A phenylalanine on a strand of the target, a GIY-YIG domain-containing protein from the Bacteroidota/Chlorobiota group, lay against CDR2 of the starting binder, a 124-residue nanobody (VHH). Around it, the site took in the target's N terminus and a helix bearing an aspartate.

Target sequence: MHFVYILFSEKYNRHYTGLTSNLDQRLHEHNSGQNKSTKPYKPWKIIHFESFTTRLEARQKEIYFKSGIGREKIKEFHNIKLKDY

Starting nanobody: QVQLVETGGGLVQPGGSLRLSCTASGFTFGESYDNWVRQAPGKGLEWLSGILGYLNLESYADSVKGRFTISRDNAKNTLYLQMNSLQPDDTAVYFCARQVYDSGSGGRRPKEYWGQGTQVTVSS

The two are predicted to dock like this:
Amino acid sequence: MHFVYILFSEKYNRHYTGLTSNLDQRLHEHNSGQNKSTKPYKPWKIIHFESFTTRLEARQKEIYFKSGIGREKIKEFHNIKLKDY
Amino acid sequence: QVQLVETGGGLVQPGGSLRLSCTASGFTFGESYDNWVRQAPGKGLEWLSGILGYLNLESYADSVKGRFTISRDNAKNTLYLQMNSLQPDDTAVYFCARQVYDSGSGGRRPKEYWGQGTQVTVSS
Repeated sequence: MHFVYILFSEKYNRHYTGLTSNLDQRLHEHNSGQNKSTKPYKPWKIIHFESFTTRLEARQKEIYFKSGIGREKIKEFHNIKLKDY
Repeated sequence: QVQLVETGGGLVQPGGSLRLSCTASGFTFGESYDNWVRQAPGKGLEWLSGILGYLNLESYADSVKGRFTISRDNAKNTLYLQMNSLQPDDTAVYFCARQVYDSGSGGRRPKEYWGQGTQVTVSS
């Protein structure tokens, strides 16, 4: 399984989109400061993920979430997550 | 010995509902990622839904959002998929899959476990 995931930094109001085959390890790396892009905005929480059996499909979805249309979809996930708490 | 067994498949008319069950033995739900995946005749595997256990975060593919609901009963070691408003193109073999991550050196592949699958046929 390959995961496309979306992180949210509540403290800094920022989103991050990533692709990994080991979601738990990757989240730990972000929150321990091992990624230059995400280190300044710790801590992070996962607000959305999608799983894919092929890396190609996962890569295509990652590209989508990094697009303008995909960024609008991310706002939808953010609003749903906040309402569920 | 880790085993996953799916039940609850069968023949249903368009618009109908089914609830699939996936019972695990040889391990406990908790720090795992549990998923439902299907394979339609002559097609590849399609991910449908998943639960990140320790976060209680559920996610759905757009094709099933609003119609399918994933849930888990840890006391029964059972994962569920409630499928409503079924249509003929939902006809497939449905699998549950579990990923277990081993702590240690980064970059190691998680262990994946798959059930044998259960057939769902939606036809008038």

All structures and binding effects described here were computed, and none was measured in an experiment. Residues were numbered sequentially along each chain, without an antibody numbering scheme.

Leucine 57 to lysine in the binder's CDR2, when compared with the starting design, produced looser predicted binding. The leucine had rested against the target's Ile46, Ile47, Phe49 and Lys81. The lysine variant could not be placed reliably, so its contacts were unknown, but a positive charge probably suited neither the hydrophobic patch nor the target's nearby lysine. The starting design remained the running best.

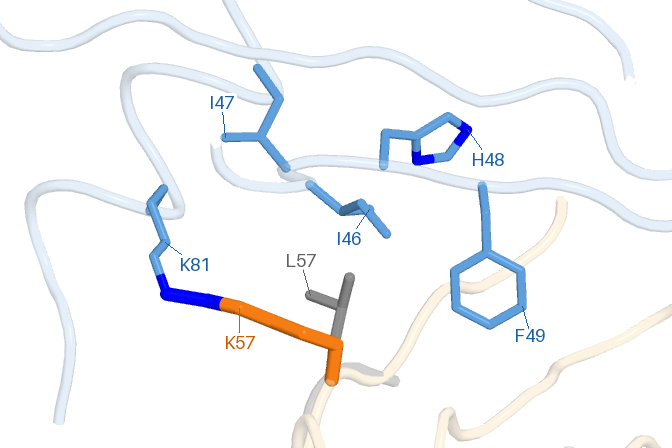
Leucine 57 to lysine, with the old side chain in gray, the new one in orange and target residues Ile46, Ile47, His48, Phe49 and Lys81 in blue. Dashes in these pictures mark polar contacts in a single prediction; only those that persist from model to model count as bonds in the text.

When glutamine 99 to leucine was introduced into CDR3 of the running best, predicted binding was left essentially unchanged. Both side chains lay against the target's Met1 and Phe3. Leucine matched their nonpolar character but reached no new partner, and the edit was not kept.

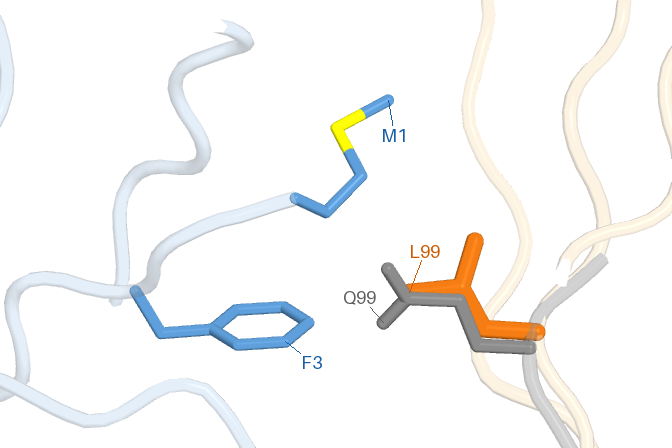
Glutamine 99 to leucine, beside target Met1 and Phe3.

With glycine 106 to threonine in CDR3, the modelled complex held together about as before. Neither residue made lasting contact with the target, which probably explained why adding a side chain mattered so little. Glycine stayed.

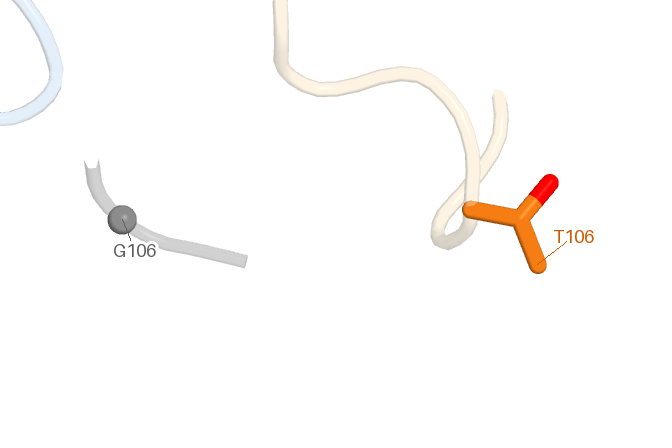
Glycine 106 to threonine, with the old binder laid onto the new pose and no target residue near enough to draw.

Taken alone, the leucine 57 to asparagine variant was predicted to bind less tightly than the running best, and it was dropped. As with lysine, no dependable structure of the complex emerged. Asparagine is polar but neutral, so charge alone could not account for both results. The likelier shared cause was the loss of a nonpolar cover over the target's Ile46, Ile47 and Phe49.

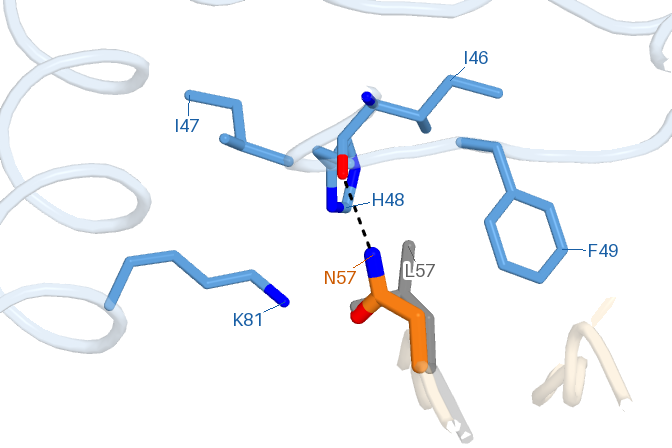
Leucine 57 to asparagine, with target Ile46, Ile47, His48, Phe49 and Lys81.

The CDR1 variant glutamate 31 to lysine, assessed against the target, showed a gain in predicted affinity. The glutamate had found no stable partner, whereas the lysine leaned on the target's Asp24 and formed a salt bridge with it. Replacing a negative charge with a long, positive side chain within reach of that carboxylate plausibly supplied the gain. This design became the running best.

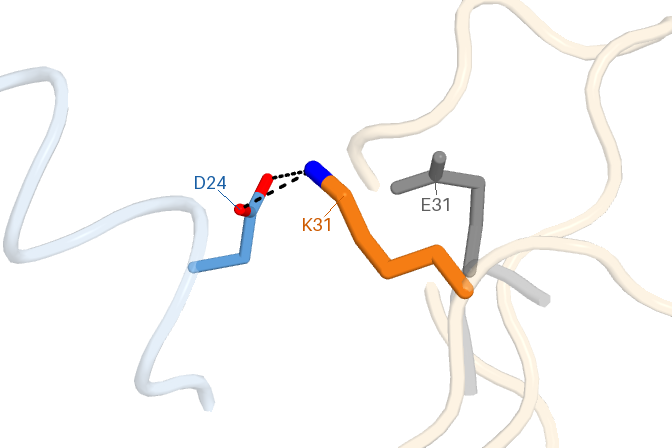
Glutamate 31 to lysine, next to target Asp24.

With tyrosine 101 to phenylalanine in CDR3, the binder's modelled grip on the target tightened greatly. The tyrosine had hydrogen-bonded to the target's Asn22 and touched Asp24. Without its hydroxyl, the ring packed against target Phe3 as well as Asn22 and Asp24. The binder's Tyr33 also shifted, leaving target Leu23 and Asp24 for Phe49 and Ser51 and hydrogen-bonding to the serine. The less polar ring seemed to fit better beside Phe3, although the rearrangement may have contributed. The edit was carried forward with Lys31.

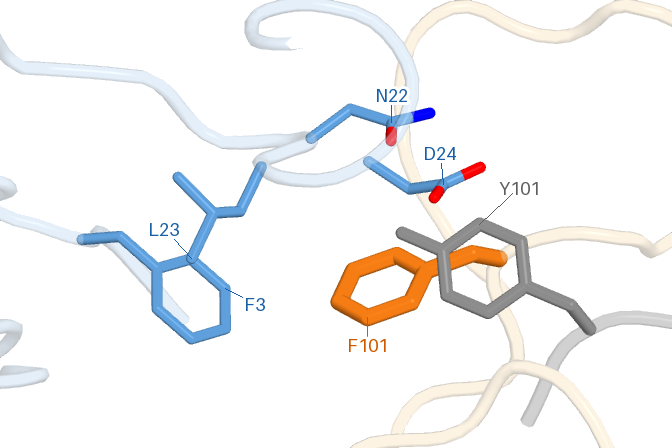
Tyrosine 101 to phenylalanine, among target Phe3, Asn22, Leu23 and Asp24.

Tyrosine 33 to threonine in CDR1, compared with the new running best, produced much looser predicted binding. The tyrosine had spanned the target's Phe3, Phe49 and Ser51, while threonine reached only Phe3. The binder's Asn35 replaced its Trp47 as a hydrogen-bond partner of target Ser51. Binder Lys31 lost its packing against target Asp24, and binder Phe101 against target Phe3, so the cost may have come partly from unsettled neighbours. The edit was discarded.

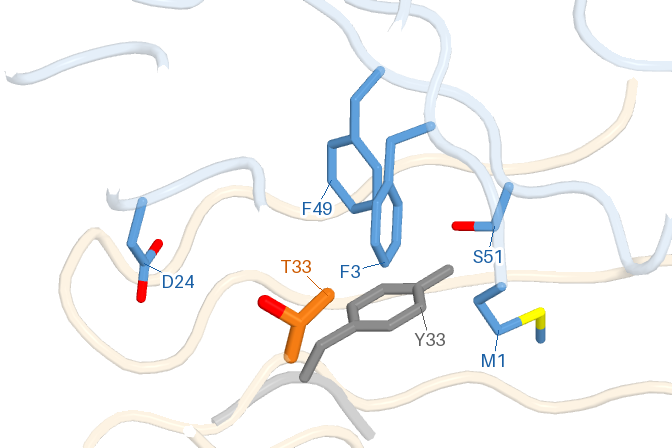
Tyrosine 33 to threonine, with target Met1, Phe3, Asp24, Phe49 and Ser51.

When tyrosine 33 to glycine and, in CDR3, arginine 108 to glutamine were introduced together, computed binding stayed about the same. Glycine gave up the ring's contacts, and position 108 only grazed the target's Asn22 region before and after. Elsewhere, binder Asn35 bonded to target Ser51, binder Asp62 formed a salt bridge with target Lys73, and binder Glu112 met target Met1. These contacts may have compensated for the missing ring, but the edits could not be judged separately. Neither was kept.

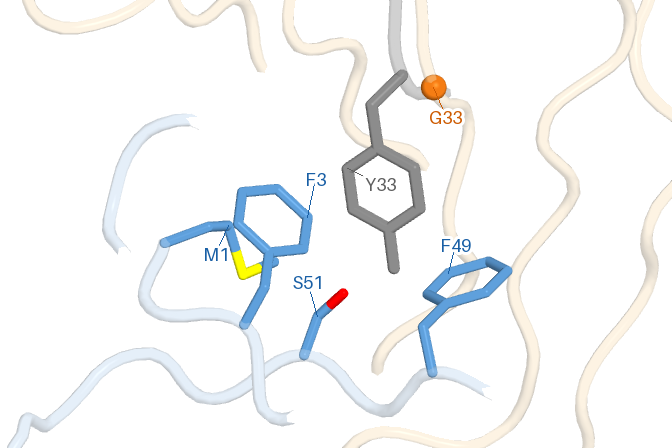
Tyrosine 33 to glycine, with target Met1, Phe3, Phe49 and Ser51.

Owing to tyrosine 54 to arginine in CDR2, the modelled complex weakened sharply. The tyrosine had both packed against the target's Asp24 and hydrogen-bonded to it. Arginine made a salt bridge there instead, but binder Lys31 stopped packing against that aspartate, and binder Tyr33 swung away from target Phe49 toward Leu23 and Asp24. Another positive charge may have competed with Lys31 for the same carboxylate. Tyr54 was retained.

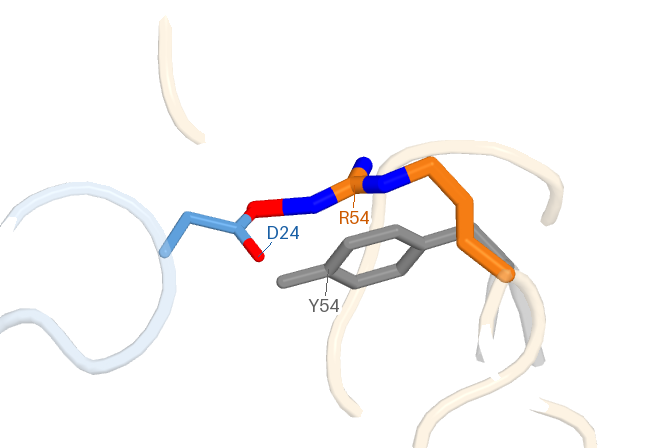
Tyrosine 54 to arginine, beside target Asp24.

On its own, the CDR2 variant serine 59 to isoleucine was expected to bind far less tightly than the running best. Serine had touched the target's Phe49 and hydrogen-bonded to its backbone. Isoleucine, which has no hydroxyl, kept only the packing, and binder Lys31 again lost its packing against target Asp24. Extra hydrophobic bulk was apparently no substitute for a polar bond to the strand, and the edit was set aside.

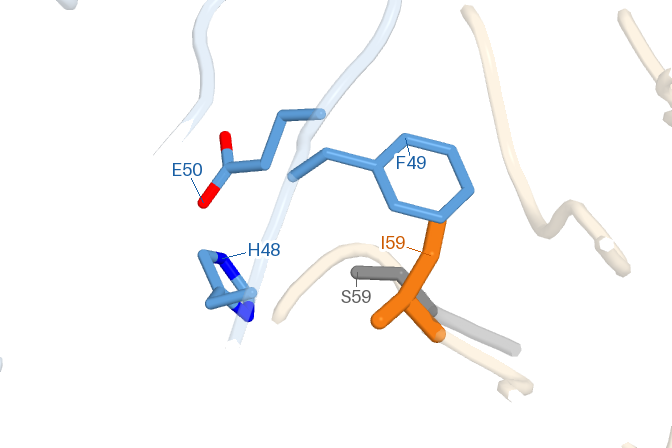
Serine 59 to isoleucine, along target His48, Phe49 and Glu50.

The variant combining tyrosine 33 to tryptophan with tyrosine 54 to alanine showed a large loss in predicted affinity. Tryptophan still touched the target's Phe3 but lay against Asn22, Leu23 and Asp24 instead of Phe49 and Ser51. Alanine offered nothing in place of the tyrosine's hold on target Asp24, and the binder's Lys31 and Phe101 each lost some packing. Either the larger ring or the shortened side chain could have been responsible, and neither edit went forward.

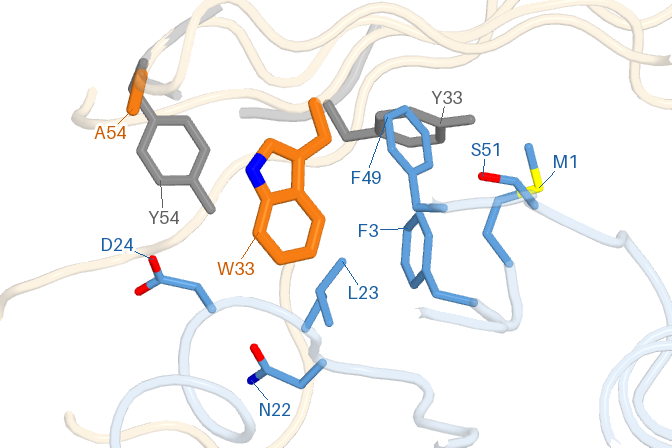
Tyrosine 33 to tryptophan and tyrosine 54 to alanine, with target Met1, Phe3, Asn22, Leu23, Asp24, Phe49 and Ser51.

The predicted grip of the CDR2 variant leucine 52 to tyrosine loosened markedly. Leucine had touched the target's Phe49, and tyrosine additionally reached Leu23 and Asp24, bonding to the aspartate's backbone. However, target Asp24 lost its hydrogen bond from binder Tyr54 and its packing with binder Lys31, while binder Trp47 lost its bond to target Ser51. The bigger ring probably made its contacts at the expense of more useful ones, and leucine stayed.

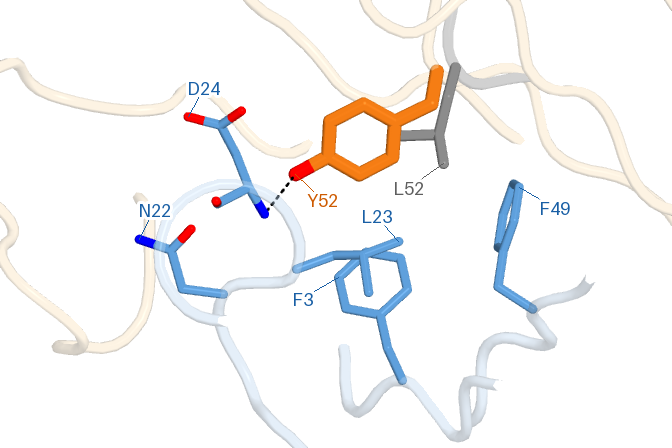
Leucine 52 to tyrosine, among target Phe3, Asn22, Leu23, Asp24 and Phe49.

Tyrosine 33 to aspartate, when compared with the running best, produced far looser computed binding. The ring's contacts with the target's Phe3, Phe49 and Ser51 disappeared, and the new carboxylate sat close to target Asp24. Binder Lys31 lost both its packing and its salt bridge there. Repulsion between like charges was a likely contributor, and the edit was dropped.

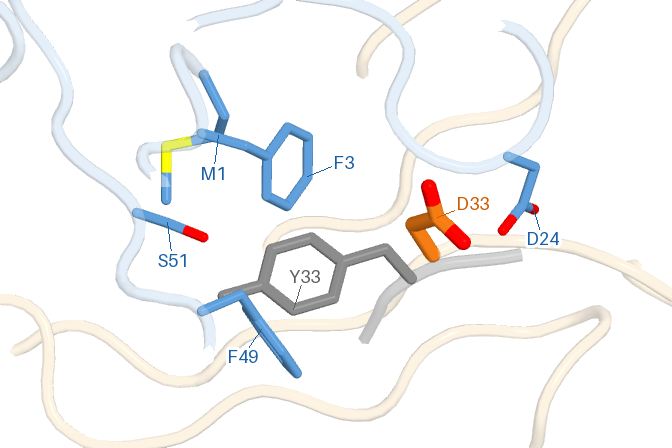
Tyrosine 33 to aspartate, with target Met1, Phe3, Asp24, Phe49 and Ser51.

When tyrosine 33 to alanine and glutamine 99 to valine were introduced into the running best, predicted binding improved. Alanine kept contact only with the target's Phe3, while valine touched both Met1 and Phe3, where glutamine had by then reached only Met1. Binder Asn35 took over the bond to target Ser51 from binder Trp47, which now lay against target Phe49, and binder Leu52 reached target Leu23. The compact nonpolar pair may have fitted more closely around Phe3, though neither edit was tested alone. Both entered the running best.

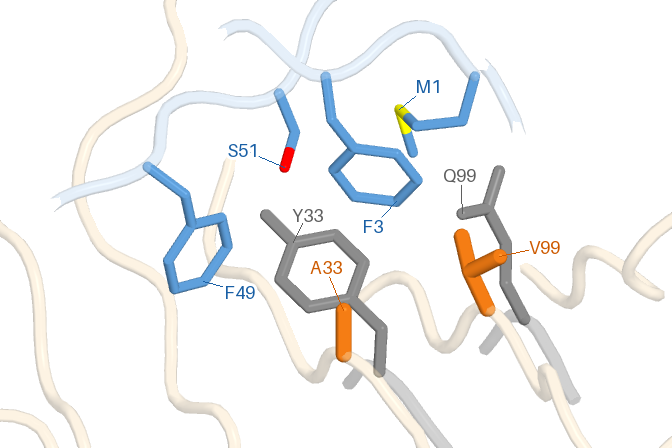
Tyrosine 33 to alanine and glutamine 99 to valine, with target Met1, Phe3, Phe49 and Ser51.

Owing to serine 59 to glycine, the complex was predicted to weaken. Glycine only brushed the target's Phe49, and the hydrogen bond to its backbone was gone. A larger and a smaller replacement had now both lost this bond and fared worse, which pointed to the hydroxyl as the useful feature. Serine was kept.

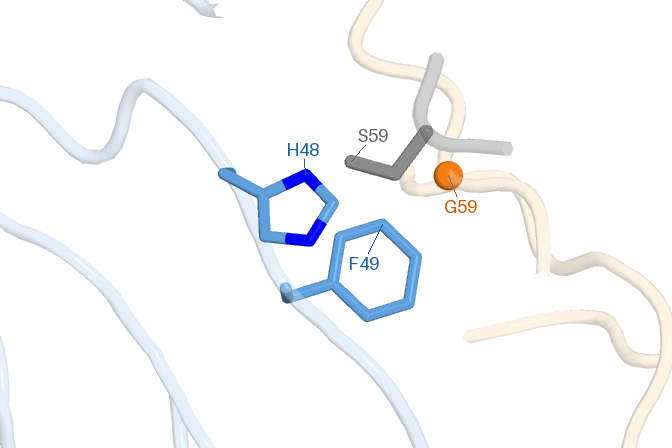
Serine 59 to glycine, beside target His48 and Phe49.

Taken alone, the leucine 57 to valine variant was expected to bind about as tightly as the running best. Leucine had covered the target's Ile46 and Ile47, and valine covered Ile46 and Phe49. Set beside the lysine and asparagine results, this suggested that nonpolar character mattered more here than exact shape. The running best did not change.

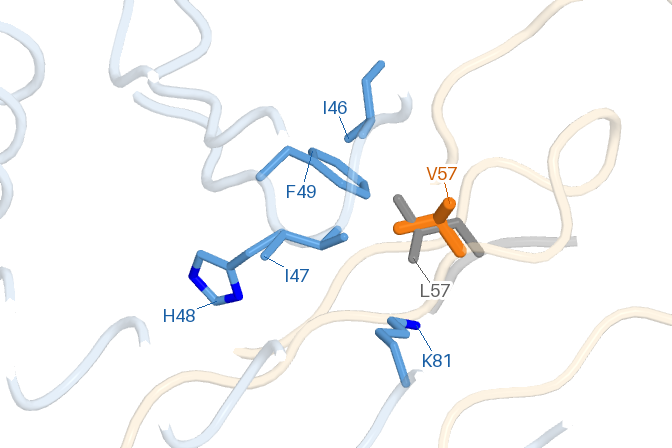
Leucine 57 to valine, with target Ile46, Ile47, His48, Phe49 and Lys81.

The best design overall carried glutamate 31 to lysine, tyrosine 33 to alanine, glutamine 99 to valine and tyrosine 101 to phenylalanine. It was predicted to bind far better than the starting nanobody, and its interface was modelled with confidence.

Final nanobody: QVQLVETGGGLVQPGGSLRLSCTASGFTFGKSADNWVRQAPGKGLEWLSGILGYLNLESYADSVKGRFTISRDNAKNTLYLQMNSLQPDDTAVYFCARVVFDSGSGGRRPKEYWGQGTQVTVSS

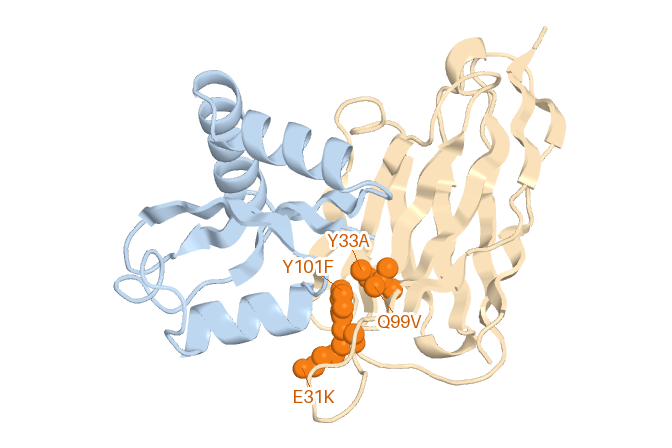
The whole final complex, with the target in pale blue, the binder in pale orange and the side chains that differ from the start as orange spheres.

The predictions favored nonpolar binder side chains around the target's Met1 and Phe3: phenylalanine rather than tyrosine at 101, and alanine at 33 paired with valine at 99. Along the target's strand, they favored an aliphatic residue at binder position 57 over Ile46, serine at 59 to bond to the Phe49 backbone, and leucine at 52 against Phe49 and nearby Leu23. The target's Asp24 was best served by lysine at binder position 31 together with tyrosine at 54. The binder's framework residues Leu45, Trp47, Asp62 and Trp114 also contributed contacts but were never varied.

The predictions disfavored polar or charged residues at binder position 57, loss of the hydroxyl at 59, tyrosine at 52, arginine at 54, and threonine or aspartate at 33, where size alone did not explain the results. Every large predicted loss coincided with binder Lys31 losing its packing against target Asp24, so new contacts appeared most useful when they left that pairing undisturbed.